# Fitting a nanobody to a thioredoxin-like fold

How does one binder meet small hydrophobic groups on a helix, aromatic rings and exposed backbone in loops, and scattered charges? This site on a thioredoxin-like fold domain-containing protein from Bacillota presents all of them. Every structure here, and every verdict on binding, is computed rather than measured.

Target: MKHVRMMYLKGCPHCKAAFAMVKQLQEAYPELRDIHIETIEEQEHKELADSLDYWYVPTYFVDGEKLLEGVPSVDQIERVLRAAL

Starting nanobody: EVQLVESGGGVVQPGGSLRLSCAASGFTVSGNDLYWYRQAAGIERELIAAIIGDDFAYYVDSVKGRFTISRDNSENTMYLQMNSLRAEDTGLYYCARGTGYYYRGGREKNIDSWGQGTLVTVSS

A model of the two together, with the target as the first chain:
């Protein structure tokens, strides 16, 4: 499985929605349940956040490639998860 | 001019129900991120429910299963159906529109419009 990284801000509504979308998808689809997402709160990891090419939260990287940045949808989150398989 | 006007607040007993409305003008509720926030006395406003994008509903754990967020595009209005109300649900309830983007760094406001608030009091 590929490495999945999520950059987020505590208190961000889009980030909260993205977490809920992942939970919903993993509950519905057994093949997605073993995907581990490294979740990084950017203010707790400022040097790492500054080294990454993103502007908006949430942002998902799969093996270092940015696949989703900004307003999440369930379809977009599913595409990110399936790209990690 | 973007405006959001809440209504439907009131005094209700524990276990009761209320439906809050958020009438929008100056934009369409369709295609916008819309939120309900709650503010109890002495506490900062807290997000409790959201519609993100077209149809994804999000709820914080304390209200999940009891509250339902919805919208009616033909009336340009968002709703919060609140069931099984508890004393801790007492507070000012605000609807809000998101900017569509949440910048990294945590400095920028991500809500561009707030309603005035409607008071919900749950007391026996």
């Amino acid at each position: 499985m590929k490495h999945v990284r999520m950059m987020y801000l505590k208190g961000c509504p889009h980030c909260k929605a993205a977490f809920a979308m992942v939970k919903q998808l993993q509950e519905a689809y057994p093949e997605l349940r073993d995907i581990h997402i490294e979740t990084i709160e950017e203010q707790e990891h400022k040097e790492l956040a500054d080294s990454l090419d993103y502007w908006y939260v949430p942002t998902y990287f799969v093996d270092g490639e940015k696949l989703l940045e900004g307003v999440p949808s369930v379809d977009q989150i599913e595409r990110v998860l399936r790209a990690a398989l | 001019e973007v405006q959001l006007v809440e209504s439907g607040g009131g005094v209700v007993q524990p276990g009761g129900s209320l439906r809050l409305s958020c009438a929008a003008s100056g934009f369409t509720v369709s295609g916008n991120d819309l939120y309900w926030y709650r503010q109890a006395a002495g506490i900062e406003r807290e997000l409790i429910a959201a519609i993100i994008g077209d149809d994804f509903a999000y709820y914080v754990d304390s209200v999940k299963g009891r509250f339902t967020i919805s919208r009616d595009n033909s009336e340009n209005t968002m709703y919060l159906q609140m069931n099984s109300l508890r004393a801790e649900d007492t507070g000012l309830y605000y609807c809000a529109r998101g900017t569509g983007y949440y910048y990294r760094g945590g400095r920028e406001k991500n809500i561009d419009s707030w309603g005035q608030g409607t008071l919900v009091t749950v007391s026996s």

Numbering is sequential along each chain and follows no antibody scheme. Each step makes one substitution in the current lead, the best design so far.

## The central surface and its flanks

Would you expect p.Gly100Ala to destabilise the binder–target complex? No, predicted stability stays about the same. In the binder's CDR3, alanine only grazes target His14 and Val71, as glycine does, so a methyl group appears to fit without adding much. Binder Tyr58 loses its contact with target Ala20 at no evident cost. The starting design remains the current lead.

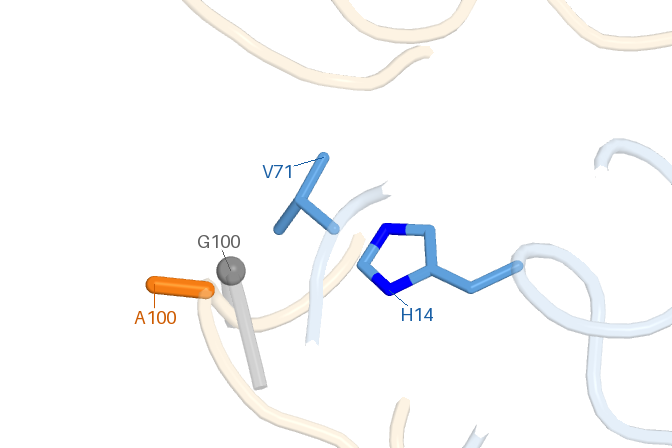
The p.Gly100Ala site beside target His14 and Val71, with the old side chain gray, the new one orange and target residues blue. Only one of the repeated predictions is pictured each time, with dashes for its possible hydrogen bonds; only those that persist from model to model count as bonds in the text.

Does p.Tyr58Trp weaken or strengthen binding to the target? It strengthens predicted binding, and the variant becomes the current lead. This CDR2 tyrosine rests against target Lys16 and Ala20, whereas tryptophan keeps only Lys16. The broader indole may cover the lysine's hydrocarbon stem better, though the contacts alone do not explain the gain.

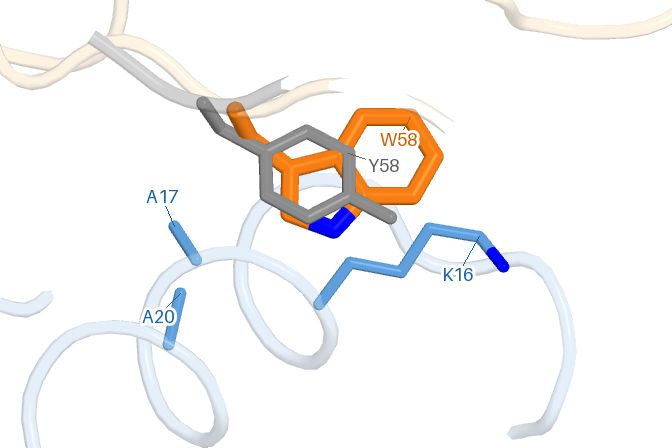
The p.Tyr58Trp substitution beside target Lys16, Ala17 and Ala20.

Which better describes the p.Phe56Asn variant: a stronger binder than the current lead, or a weaker one? A far weaker one, by prediction. Phe56 in CDR2 lies across target Ala17, Ala20, Met21 and Val74, while the asparagine variant cannot be placed reliably. A small polar amide is probably a poor partner for this hydrophobic patch.

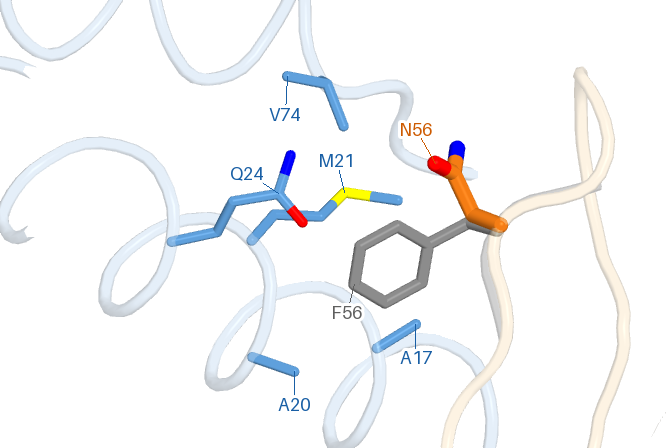
The p.Phe56Asn variant laid onto the earlier design's pose, with target Ala17, Ala20, Met21 and Val74.

What happens to affinity when p.Arg104Phe is introduced into the binder? Predicted affinity falls sharply. Arg104 in CDR3 forms a salt bridge with target Asp50, lies against Ala49, Tyr54 and Trp55, and hydrogen-bonds to the backbones of Ala49 and Trp55. Phenylalanine yields no dependable pose, plausibly because it lacks arginine's charge and flexible reach.

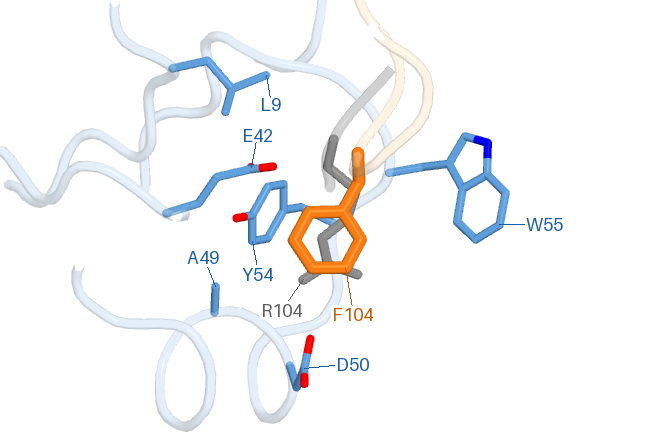
The p.Arg104Phe substitution with target Ala49, Asp50, Tyr54 and Trp55.

Would you expect p.Gly100Tyr to destabilise the complex? Yes, the prediction is strong destabilisation. Binder Gly100 only brushes target His14 and Val71, yet tyrosine leaves the binding mode uncertain. Since alanine is tolerated, the space may admit a methyl group but not a ring.

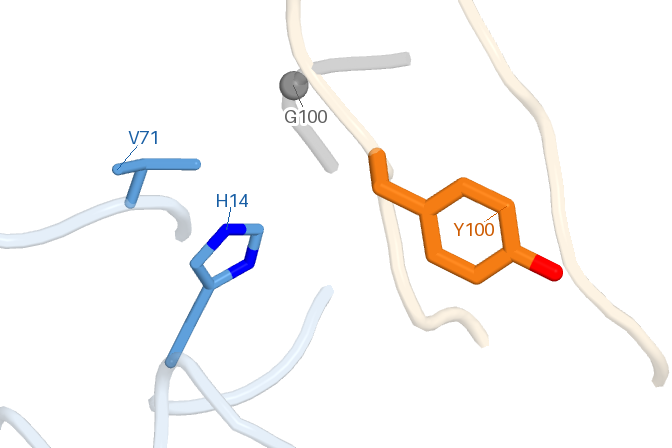
The p.Gly100Tyr substitution near target His14 and Val71.

Does p.Thr99Arg weaken or strengthen binding? It strengthens modelled binding, so Arg99 joins Trp58 in the current lead. Neither threonine nor arginine at this CDR3 position touches the target consistently, which leaves the gain unexplained by contacts.

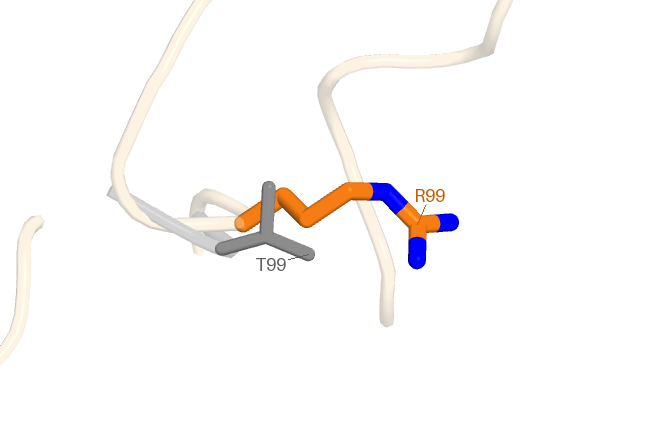
The p.Thr99Arg substitution, with no target residue close enough to draw.

With Arg99 in the binder, is the p.Phe56Asn variant stronger or weaker than the current lead? It is again predicted to be far weaker. The ring's packing against target Ala17, Ala20, Met21 and Val74 gives way to an unresolved pose. Whatever Arg99 contributes, it does not appear to compensate for this hydrophobic contact.

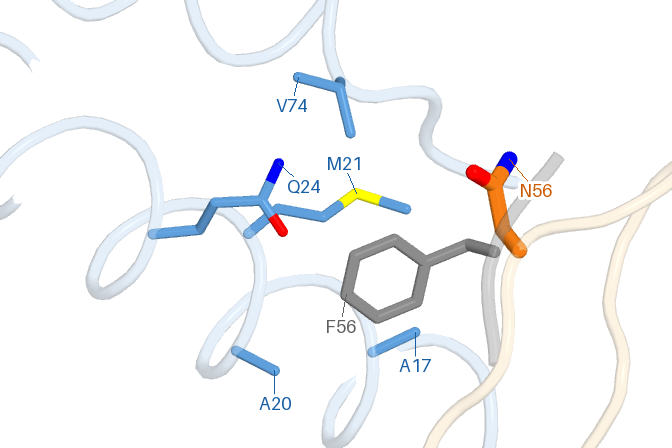
The p.Phe56Asn variant superposed on the earlier design's pose, near target Ala17, Ala20, Met21 and Val74.

## CDR3 along the target's loops and acidic edge

What happens to affinity with p.Tyr103Arg? Computed affinity rises, and Arg103 is carried forward. Both the old and new binder side chains lie against target Tyr56. Arginine can pair its flat, positive guanidinium group with an aromatic face, so a cation–π interaction is one possible reason.

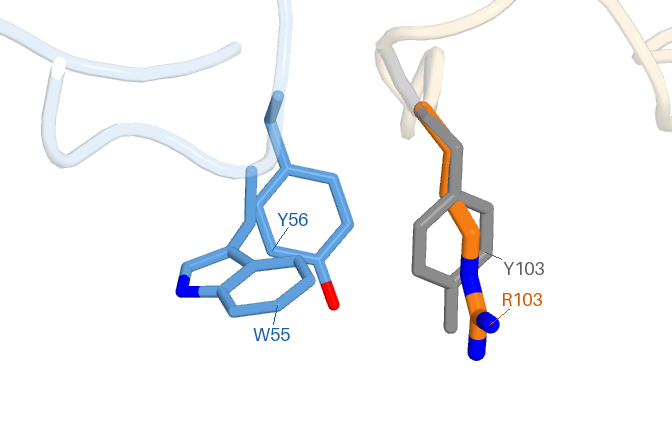
The p.Tyr103Arg substitution beside target Trp55 and Tyr56.

Would you expect p.Tyr102Thr to destabilise the complex? Yes, severe destabilisation is predicted. Binder Tyr102 nestles among target Leu9, Cys12, Pro13 and Val57, and its backbone hydrogen-bonds to that of Val57. No reliable arrangement emerges with threonine, whose short, polar side chain may bury too little hydrophobic surface to support this pairing.

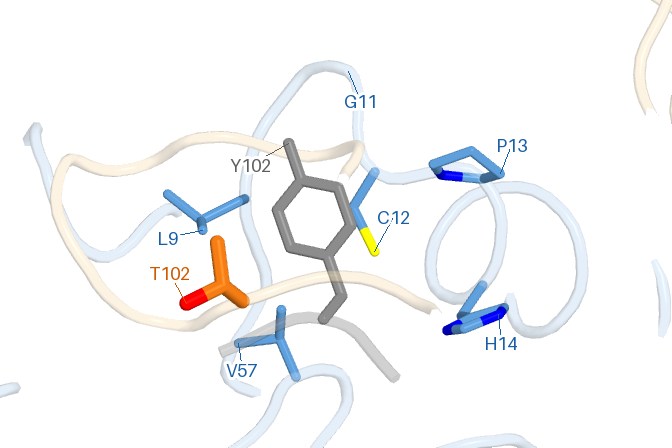
The p.Tyr102Thr variant laid onto the earlier design's pose, with target Leu9, Cys12, Pro13 and Val57.

Does p.Gly105Ser weaken or strengthen binding? It greatly weakens predicted binding. The backbone of binder Gly105 hydrogen-bonds to target Glu42 and Gln43. Serine keeps the Glu42 bond and adds another through its hydroxyl, but loses Gln43, while binder Arg104 gains a hydrogen bond to target Tyr54. The new bonds apparently cannot make up for the close fit or backbone shape that glycine allows.

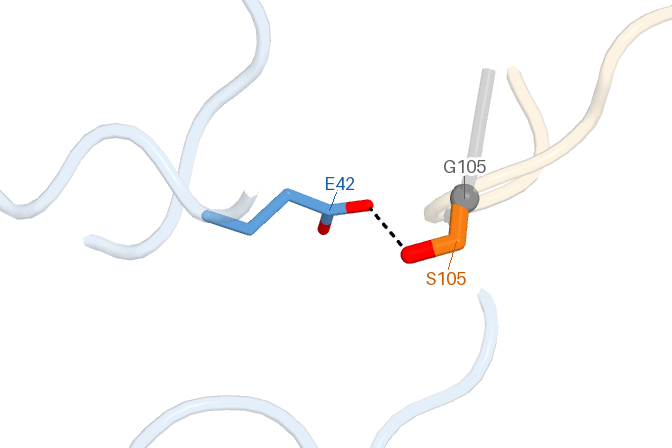
The p.Gly105Ser substitution next to target Glu42.

Which better describes the p.Gly105Thr variant: a stronger binder or a weaker one? A much weaker one, as modelled. Threonine retains the backbone hydrogen bond to target Glu42 but, like serine, gives up the one to Gln43. The shared loss suggests that a side chain here disturbs how the loop sits.

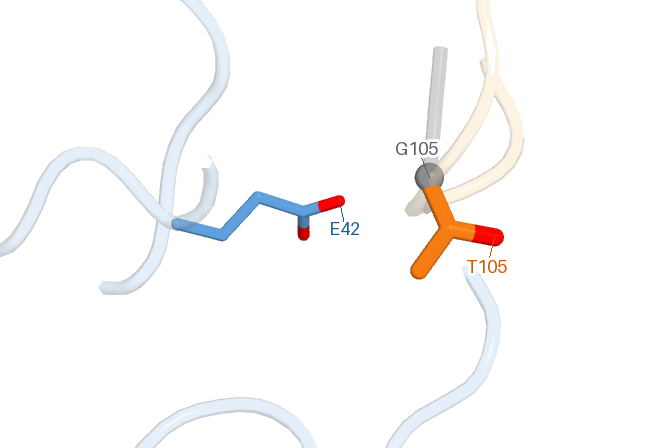
The p.Gly105Thr substitution next to target Glu42.

What happens to affinity when p.Arg104Phe enters a binder that now carries Arg99 and Arg103? Predicted affinity again drops steeply. Arginine's salt bridge to target Asp50, packing against Ala49, Tyr54 and Trp55, and backbone pairing with Trp55 are replaced by a backbone hydrogen bond to Glu42.

Binder Tyr101 also leaves target Tyr56 for Cys12, Pro13 and the Val57 backbone, while binder Tyr102 loses target Leu9 and Cys12. The loop seems to slip by one residue, suggesting that Arg104 helps hold it in register.

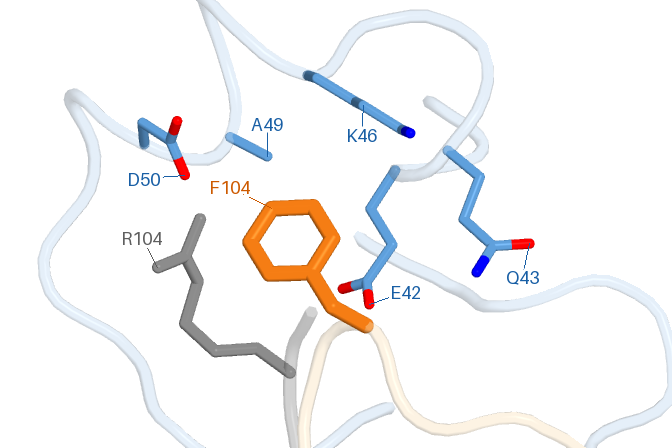
The p.Arg104Phe substitution, with the old binder laid onto the new pose near target Glu42, Gln43, Ala49 and Asp50.

Would you expect p.Gly106Tyr to destabilise the complex? Yes, the modelled complex is far less stable. Binder Gly106 skims target Leu9, Glu42 and Gln43, and tyrosine skims only Leu9. Nearby, binder Tyr102 trades packing against target Leu9 and Val57 for His14, and binder Gly105 loses its bond to target Gln43. The ring probably displaces its neighbours without gaining a foothold itself.

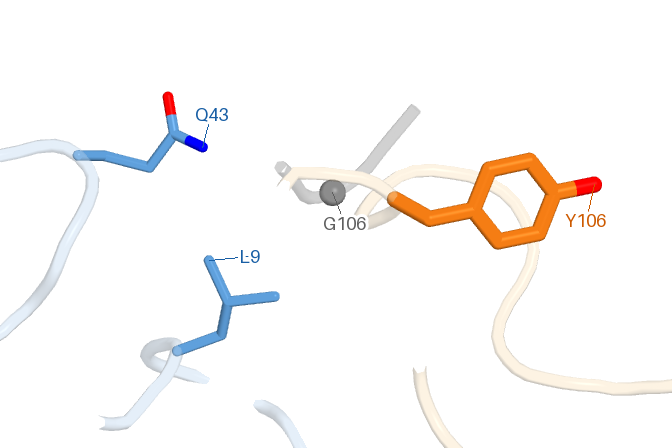
The p.Gly106Tyr substitution with target Leu9 and Gln43.

## Hydrophobic patches and the adjoining loops

Does p.Phe56Val weaken or strengthen binding? It weakens computed binding substantially. Valine reaches target Met21 but misses Ala17, Ala20 and Val74. Binder Ile52 also loses target Ala17, and binder Gly105 its bond to target Gln43. Taken with asparagine, this suggests that the patch needs size as well as hydrophobicity.

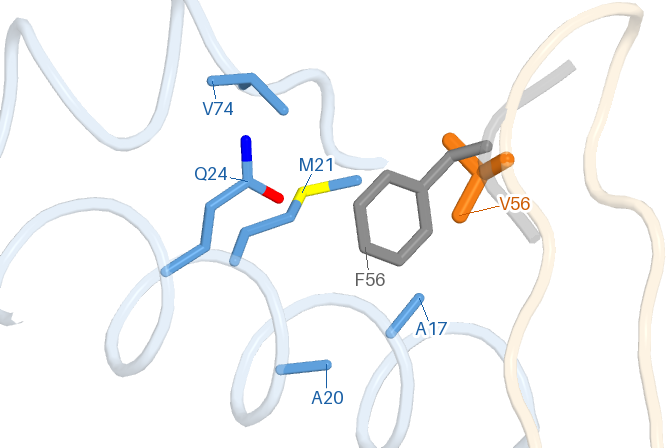
The p.Phe56Val substitution with target Ala17, Ala20, Met21 and Val74.

Is the p.Tyr102Ile variant a stronger binder than the current lead, or a weaker one? Neither; it is predicted to bind about equally, and Tyr102 stays. Isoleucine preserves packing against target Cys12 and Val57 and the backbone pairing with Val57, exchanging Leu9 and Pro13 for His14. Isoleucine and threonine are both β-branched, so hydrophobic bulk probably separates their outcomes.

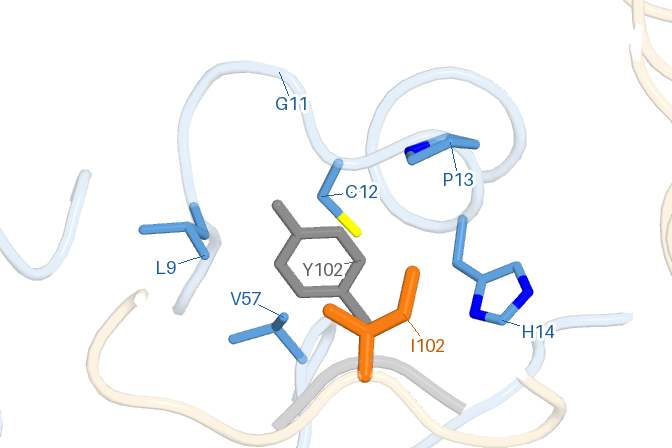
The p.Tyr102Ile substitution among target Leu9, Cys12, Pro13, His14 and Val57.

What happens to affinity with p.Gly100Val? Expected affinity falls a long way. Glycine lies lightly against target His14 and Val71, whereas the valine variant has no trustworthy placement. Alongside alanine and tyrosine, this points to a tight size limit, imposed by either the target or the binder's own loop.

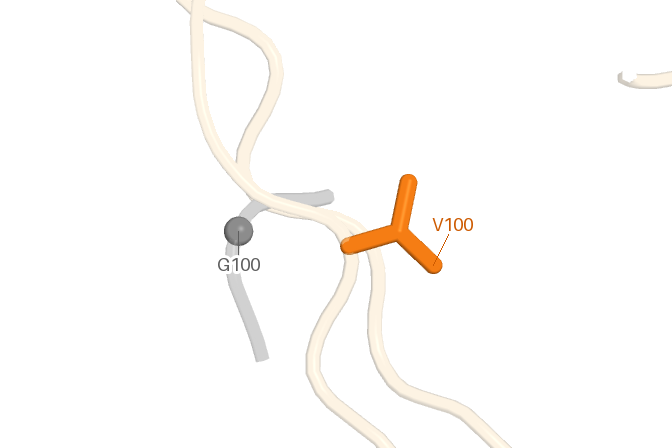
The p.Gly100Val substitution, with no target residue near enough to show.

Would you expect p.Gly53Phe to destabilise the complex? Yes, predicted stability is lower. At this CDR2 position, phenylalanine turns a glancing contact with target Val71 into packing, but binder Ile52 loses target Ala17. The ring may win its contact by shifting CDR2 out of a better position.

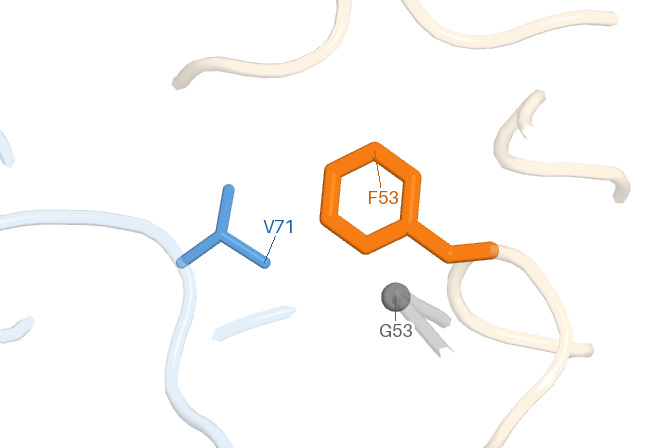
The p.Gly53Phe substitution beside target Val71.

Does p.Arg104Gly weaken or strengthen binding? It weakens predicted binding drastically. Glycine removes the side chain that pairs with target Asp50 and rests against Ala49, Tyr54 and Trp55, and the model finds no convincing complex. Since phenylalanine also fares badly, arginine's combination of charge and length probably matters.

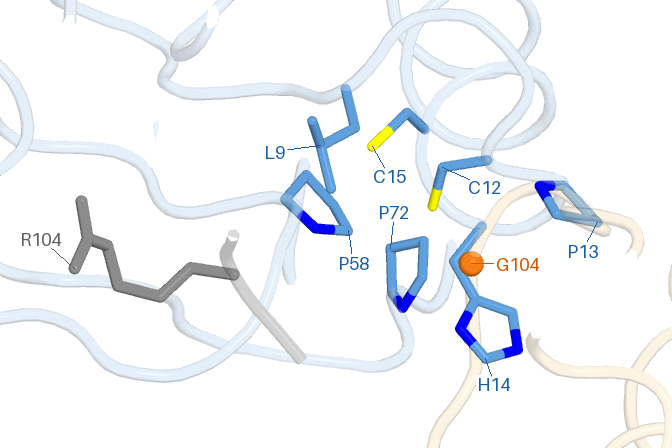
The p.Arg104Gly variant laid onto the earlier design's pose, with target Leu9, Cys12, Pro13, His14, Cys15, Pro58 and Pro72.

## The whole interface

The best design of the series carries p.Tyr58Trp, p.Thr99Arg and p.Tyr103Arg. It is predicted to bind far better than the start, with moderate confidence in the modelled interface.

Final sequence: EVQLVESGGGVVQPGGSLRLSCAASGFTVSGNDLYWYRQAAGIERELIAAIIGDDFAWYVDSVKGRFTISRDNSENTMYLQMNSLRAEDTGLYYCARGRGYYRRGGREKNIDSWGQGTLVTVSS

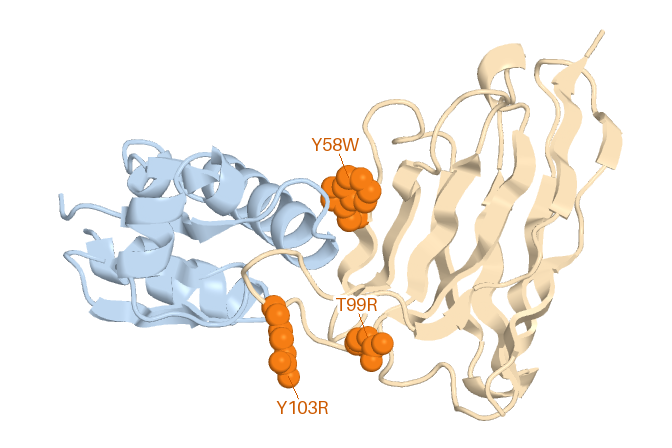
The whole final complex, with the target pale blue, the binder pale orange and the side chains that differ from the start as orange spheres.

The predictions favor a binder anchored at positions 56, 102 and 104. Position 56 wants a large hydrophobic group, best supplied here by phenylalanine, over target Ala17, Ala20, Met21 and Val74. Binder position 102 wants hydrophobic bulk, either tyrosine or isoleucine, with its backbone paired to target Val57. Binder position 104 wants arginine reaching target Asp50.

Around these anchors, the predictions prefer binder Trp58 against target Lys16, binder Arg103 against target Tyr56 and, for unclear reasons, binder Arg99. They disfavor small or polar replacements at the anchors, phenylalanine at 104, and most added bulk at the glycines tested. Binder position 100 is best kept as glycine or alanine, and positions 53, 105 and 106 as glycine.